# Fitting a nanobody to a Pseudomonas helix-turn-helix regulator

Burying a protein surface means taking water away from its polar groups, which then need new partners. On this helix-turn-helix transcriptional regulator from Pseudomonas, charged side chains and exposed backbone lie right beside hydrophobic patches, so a binder had to accommodate both kinds of chemistry in a small space.

Target sequence: MNGATSVPTSETNDFAGDIEFIRLREVKRITGMGTTYIYEKMKTGDFPGQIKLGPRAVAWIKAEVLAWAMKQVARTRGATLAEHPEQLTRLE

Starting nanobody (VHH): QVQLQESGGGLVQAGSSLRLACAATGSIFGRYRLGWYRQAPGKQRGMVAIIGNYGVAFYADSVKGRFTISRDNAKNTVYLQMNSLKPEDTATYYCHASRGIYVGGSYETYEYWGQGTQVTVSS

The two are predicted to dock like this:
Amino acid sequence: MNGATSVPTSETNDFAGDIEFIRLREVKRITGMGTTYIYEKMKTGDFPGQIKLGPRAVAWIKAEVLAWAMKQVARTRGATLAEHPEQLTRLE
Amino acid sequence: QVQLQESGGGLVQAGSSLRLACAATGSIFGRYRLGWYRQAPGKQRGMVAIIGNYGVAFYADSVKGRFTISRDNAKNTVYLQMNSLKPEDTATYYCHASRGIYVGGSYETYEYWGQGTQVTVSS
């Protein structure tokens, strides 16, 4: 890519400050789920999908995994998803 | 096979709003990461916004605070609400859907693109 012609230096830099990638170990730590269960949930659409970072490298977006976890807390307590506003921050 | 069809583009004045919609044919939406990309003449296609299968959205810095992506899985539709439009937002806007699946230990990515809808913002 010749970044000097028409496109800013990298489209991925628009996301660098907003996106944190985590691997399976951290996903397990956050969710308490095992490997098989995580992949089964991904298969049915009940868990965030991975992003491919390279030929042999995949990761999850941390914010997506945390949002999933927040929904599990809300569901367990009977809280409405309407109290899960767009203002959900990375620090919840 | 999935086909994506964008709508809602047009010619508007700076400061105006538009809402783009992208409808899918076929059964797909709950498992896909969805997005909007744009391409101005002579430039490469760039990401505008993406929304994961679990509802978390990300935006290019240039549109943050002005654009909102949302999805309605029951209608197989993704939206882009574009407020406070500027001439530099002029581009063809493309809907994108992608999903990864493990096949035999290998992670395969499937993706689909719409044909695009033109947004032109005059000063």

All structures came from models, and all binding effects were predicted from them rather than measured. Numbering is sequential along each chain, with no antibody scheme. Each step was built on and compared with the working design, the best one so far.

## CDR1 and CDR2 around the target's Glu64

The first step was G52R, at a CDR2 glycine that only grazed the target's Glu64. Under this replacement, the interface was predicted to become weaker. No reliable pose emerged, and the starting design was retained. Arginine could in principle pair with glutamate, but there may have been no room for it.

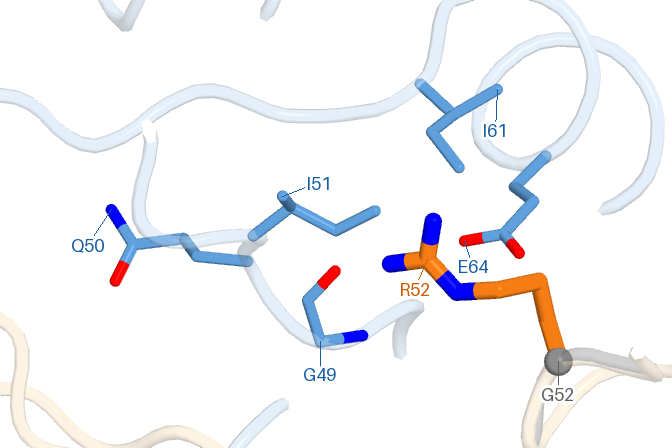
G52R overlaid on the earlier pose near the target's Ile51, Ile61 and Glu64, with the old residue gray, the new one orange and target residues blue. The close-ups each come from a single predicted structure, whose polar contacts are dashed; the discussion ignores those that don't recur across predictions.

Next came R31N with V56N. The binder's Arg31 had lightly brushed the target's Lys43, Thr44 and Gly45, while its Val56 rested against Ala63 and Glu64. The pair made predicted binding weaker and was dropped. With two replacements and no dependable pose, the loss could not be assigned to either.

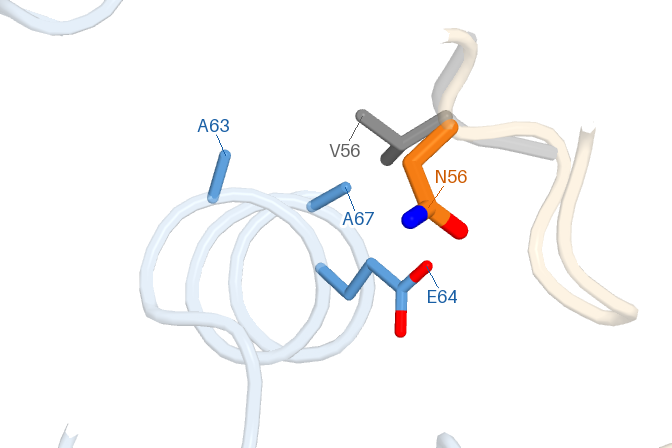
V56N overlaid on the earlier pose beside the target's Ala63, Glu64 and Ala67.

R33Q replaced a CDR1 arginine that formed a salt bridge with the target's Glu64, hydrogen-bonded to the Gly49 backbone and lay against Ile51. This form was predicted to perform worse than the working design, so arginine stayed. The model could not place the variant confidently. Glutamine, shorter and neutral, probably could not serve all three partners.

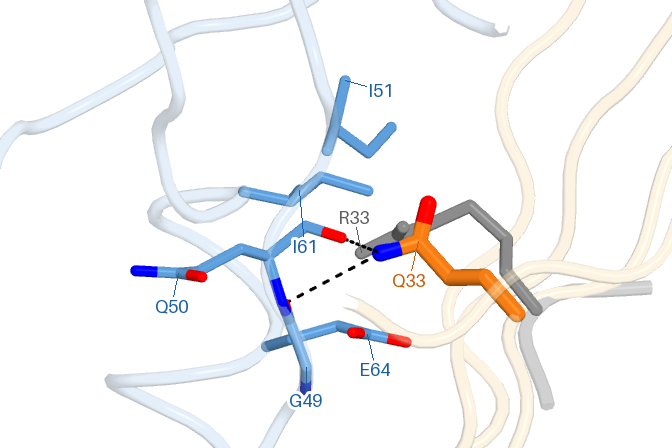
R33Q with the target's Gly49, Ile51 and Glu64.

V56K changed only the valine lying against the target's Ala63 and Glu64. The prediction flagged it as probably looser, and it was discarded. Again the pose was uncertain. Both polar substitutes for valine had now appeared in weaker designs, suggesting that a compact nonpolar group suited this spot despite the nearby acid.

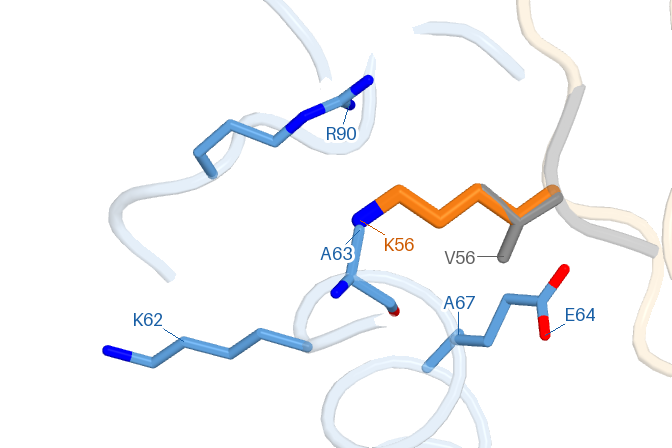
V56K overlaid on the earlier pose near the target's Ala63, Glu64 and Ala67.

## The CDR2 aromatic positions

Y54F and F58W were made together. The binder's Tyr54 had contacted the target's Asp46, Pro48, Trp68 and Lys71, and its Phe58 had contacted Asp18, Ile19 and Ile61. Predicted binding improved, and this became the working design. In a shifted pose, Phe54 added the target's Phe47 and a backbone-mediated hydrogen bond with Lys71, while Trp58 covered Phe15, Ile19, Ile61 and Glu64. The larger indole plausibly buried more hydrophobic surface, though neither replacement could be credited alone.

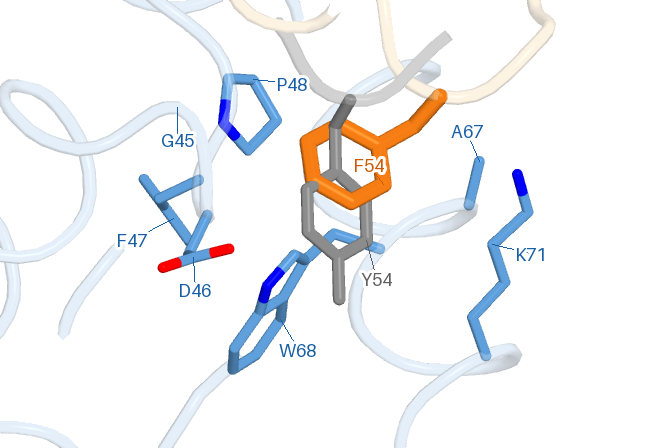
Y54F among the target's Asp46, Phe47, Pro48, Trp68 and Lys71.

The following step combined F54Y, restoring the hydroxyl to the ring beside the target's Pro48 and Trp68, with R99S, removing a CDR3 arginine that hydrogen-bonded to the target's Met42 and Lys43 backbone. The modelled interface became neither stronger nor weaker, and the working design stood. The pose moved, Tyr54 bonded to the target's Asp46 and Phe47 backbone, and Ser99 made no lasting contact. A gain may have offset a loss, or neither may have mattered much.

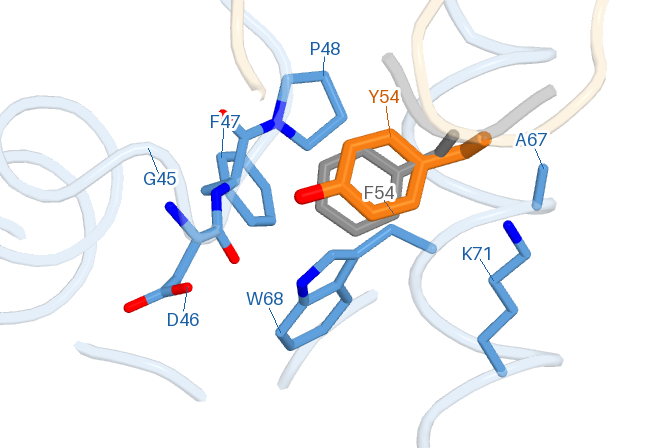
F54Y among the target's Asp46, Phe47, Pro48, Ala67, Trp68 and Lys71.

## CDR3 between the target's Tyr39 and Gln50

Y102E replaced a tyrosine whose only contact in the working design was a backbone hydrogen bond with the target's Gln50. It made predicted binding much stronger and was carried forward. Glu102 kept that bond, lay against the target's Gln50 and Val58, and hydrogen-bonded to Tyr39. The binder's Arg33 and Tyr107 also gained packing. A slimmer polar side chain may have let the loop settle more closely.

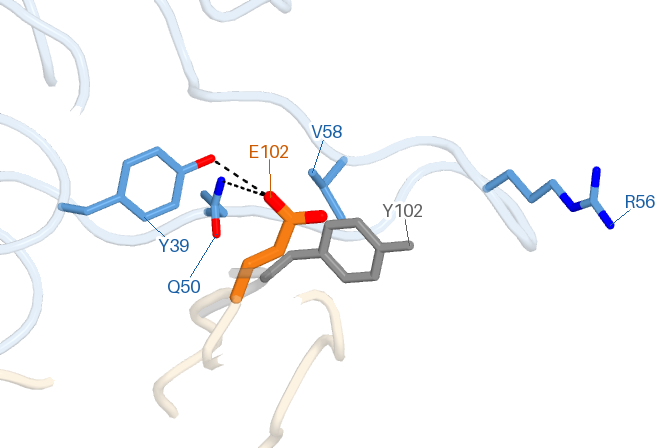
Y102E with the target's Tyr39, Gln50, Arg56 and Val58.

I101T altered an isoleucine nestled against the target's Met42 and Lys43. This form was predicted to perform far worse than the working design and was set aside. Thr101 found no stable contact, the pose shifted, and the binder's Arg99 and Gly100 each lost a hydrogen bond. Isoleucine's hydrocarbon bulk probably held this stretch of loop in place.

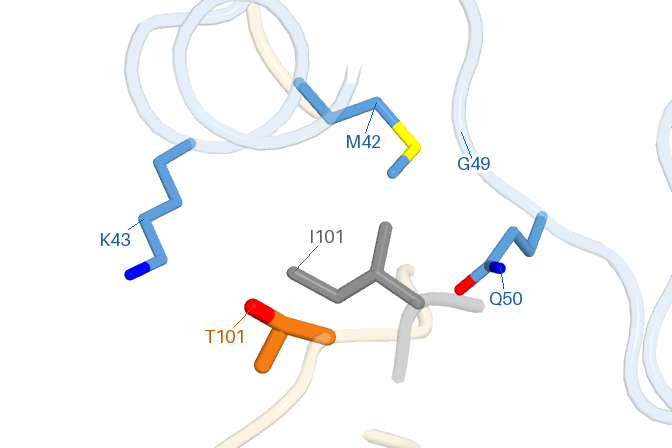
I101T near the target's Met42, Lys43, Gly49 and Gln50.

R99F exchanged the arginine bonded to the target's Met42 and Lys43 backbone for an aromatic ring. The prediction flagged it as much tighter, and it joined the working design. Phe99 lay against the target's Met42 and Gly49, and the binder's Ile101 reached Tyr39, although Glu102 lost its bond to that tyrosine. Glycine leaves the backbone exposed, so a flat ring probably gained more by covering it than arginine had through hydrogen bonds.

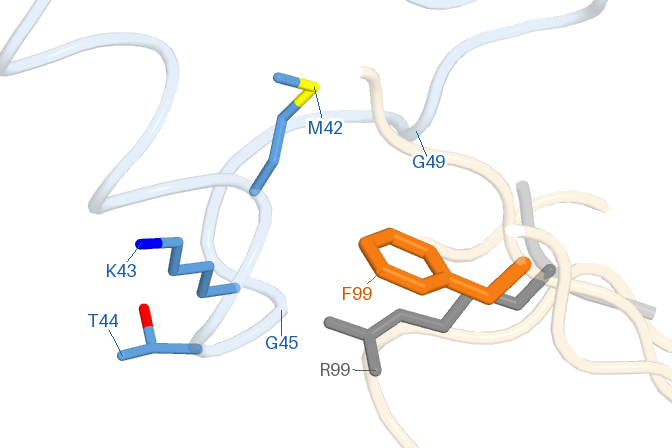
R99F with the target's Met42, Lys43 and Gly49.

E102P replaced the glutamate, which now held only its backbone hydrogen bond with the target's Gln50. Predicted binding was compromised, so glutamate remained. Pro102 touched the target's Tyr39, but the Gln50 bond vanished, and in the altered pose the binder's Arg33 lost its salt bridge. Proline lacks a backbone NH and restricts loop shape, either of which could explain the disruption.

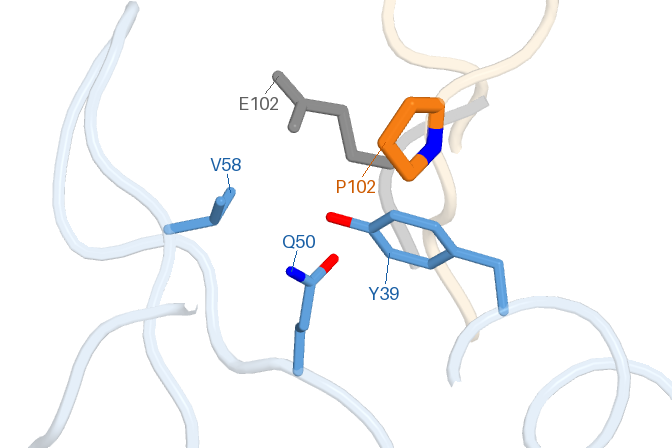
E102P near the target's Tyr39, Gln50 and Val58.

E102N put a shorter, neutral side chain at the same position facing the target's Gln50. The computed interface was about as strong as before, and the replacement was not adopted. Despite a pose shift, Asn102 preserved the backbone bond and touched the target's Val58. The negative charge therefore appeared dispensable.

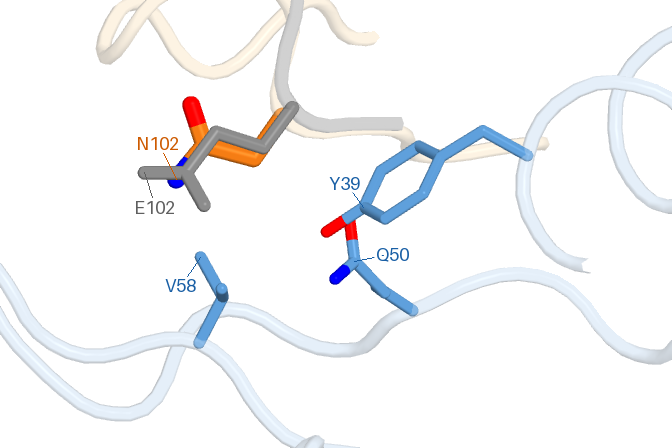
E102N near the target's Tyr39, Gln50 and Val58.

F99L and I101H changed two neighbours at once: the phenylalanine on the target's Met42 and Gly49, and the isoleucine on its Tyr39, Met42 and Lys43. Together they made predicted binding much weaker and were rejected. The binder moved, leaving Leu99 without a steady partner and His101 just skimming the target's Gln50. Losing the shared hydrophobic cover over Met42 was the likely cause, though the individual costs were unknown.

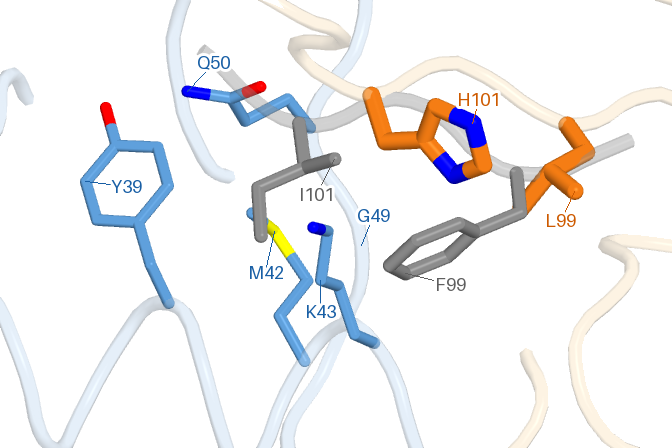
F99L and I101H near the target's Tyr39, Met42, Lys43, Gly49 and Gln50.

## CDR2 and CDR3 along the target's loop and strands

G52K returned to the glycine just within reach of the target's Glu64. This form was predicted to perform far worse than the working design, so glycine stayed. As with arginine, no trustworthy pose was found. Crowding or the added positive charge, near the binder's own Arg33, could have been responsible.

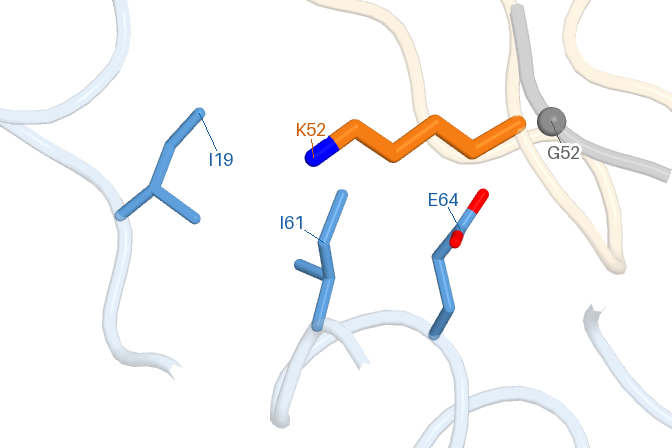
G52K overlaid on the earlier pose near the target's Ile19, Ile61 and Glu64.

F99Y with E102Q added a hydroxyl to the ring on the target's Met42 and Gly49 and neutralized the residue bonded to its Gln50. The prediction flagged the pair as probably looser, and neither was kept. Tyr99 stayed on Gly49 but traded packing against Met42 for a hydrogen bond to its backbone. Gln102 made the same contacts as the tolerated asparagine, casting suspicion on the hydroxyl without isolating it.

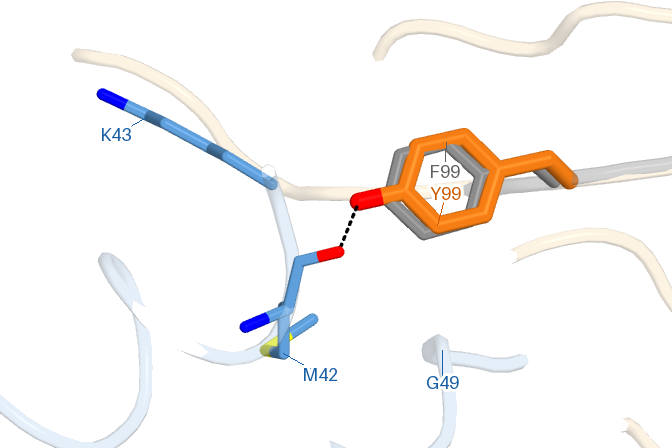
F99Y with the target's Met42, Lys43 and Gly49.

I50T and Y107R came next. The binder's Ile50 had leaned on the target's Phe15, while its Tyr107 spanned Gln50, Ile51, Lys52 and Val58 and bonded to the Gln50 backbone. Predicted binding was severely compromised, and both were discarded. In a displaced pose, Thr50 scarcely reached Phe15, and Arg107 bonded to the target's Pro55 backbone but sat near the like-charged Lys52. Lost packing and repulsion may both have contributed.

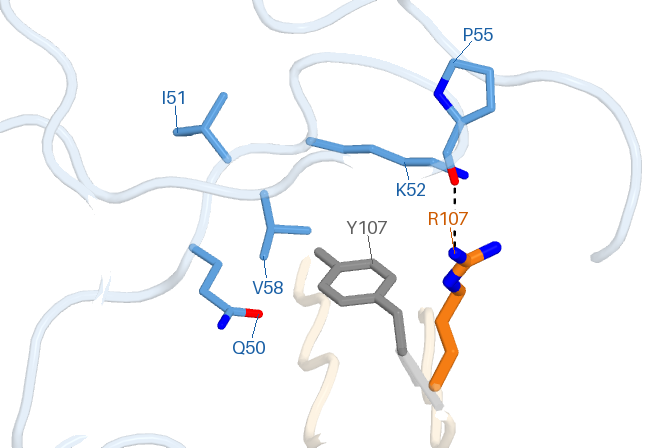
Y107R near the target's Gln50, Ile51, Lys52, Pro55 and Val58.

F54L removed the ring that contacted the target's Asp46, Phe47, Pro48, Trp68 and Lys71. The predicted interface became neither stronger nor weaker, and phenylalanine was retained. Leu54 touched only the target's Ala67 and Trp68. The contacts did not explain why so much could be given up, but aromaticity seemed unnecessary here.

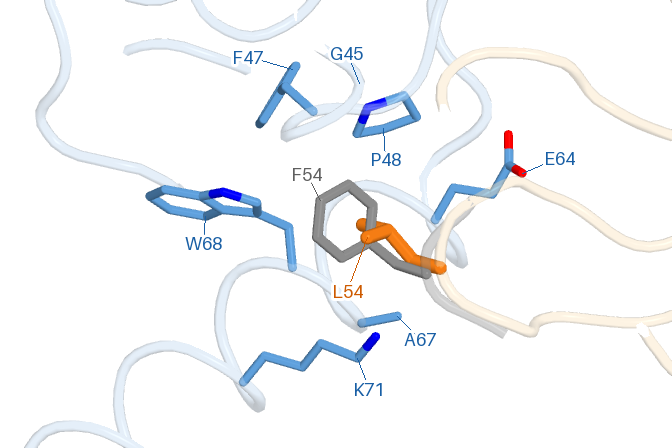
F54L near the target's Phe47, Pro48, Ala67, Trp68 and Lys71.

## The resulting design

The best design carried Y54F, F58W, R99F and Y102E. It was predicted to bind far better than the starting nanobody, with a confidently modelled interface.

Final sequence: QVQLQESGGGLVQAGSSLRLACAATGSIFGRYRLGWYRQAPGKQRGMVAIIGNFGVAWYADSVKGRFTISRDNAKNTVYLQMNSLKPEDTATYYCHASFGIEVGGSYETYEYWGQGTQVTVSS

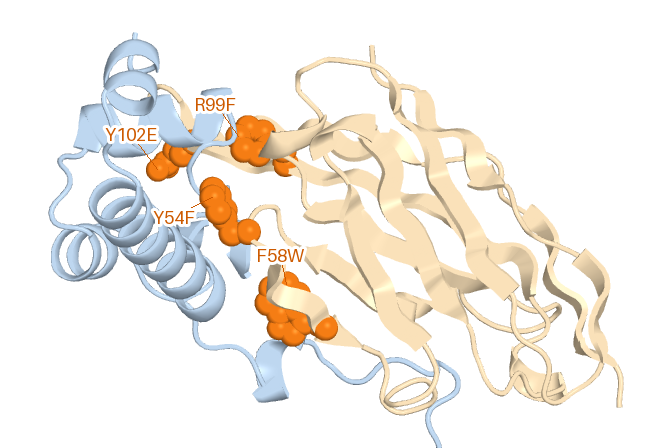
The whole final complex, with the target pale blue, the binder pale orange and the side chains that differ from the start as orange spheres.

## What this target wants from a binder

The predictions favored hydrophobic cover over the target's Met42, supplied by the binder's Phe99 and Ile101, and a long, positive side chain, Arg33, to pair with the target's Glu64. At binder position 102 they favored a modest polar residue, glutamate or asparagine, that preserved the backbone bond with the target's Gln50.

In CDR2, they favored glycine at 52 and a compact nonpolar residue at 56. Position 54 accepted phenylalanine or leucine against the target's Trp68. The binder's Trp58 and Ile50 on the target's Phe15, and its Tyr107 across the strands, also belonged to the favored interface, though each was changed only as part of a pair.

The predictions argued against lysine or arginine at binder positions 52 and, for lysine, 56, despite the nearby glutamate, and against glutamine at 33, a small polar residue at 101 and proline at 102. More tentatively, they disfavored a hydroxyl on the ring at 99 and a positive charge beside the target's Lys52.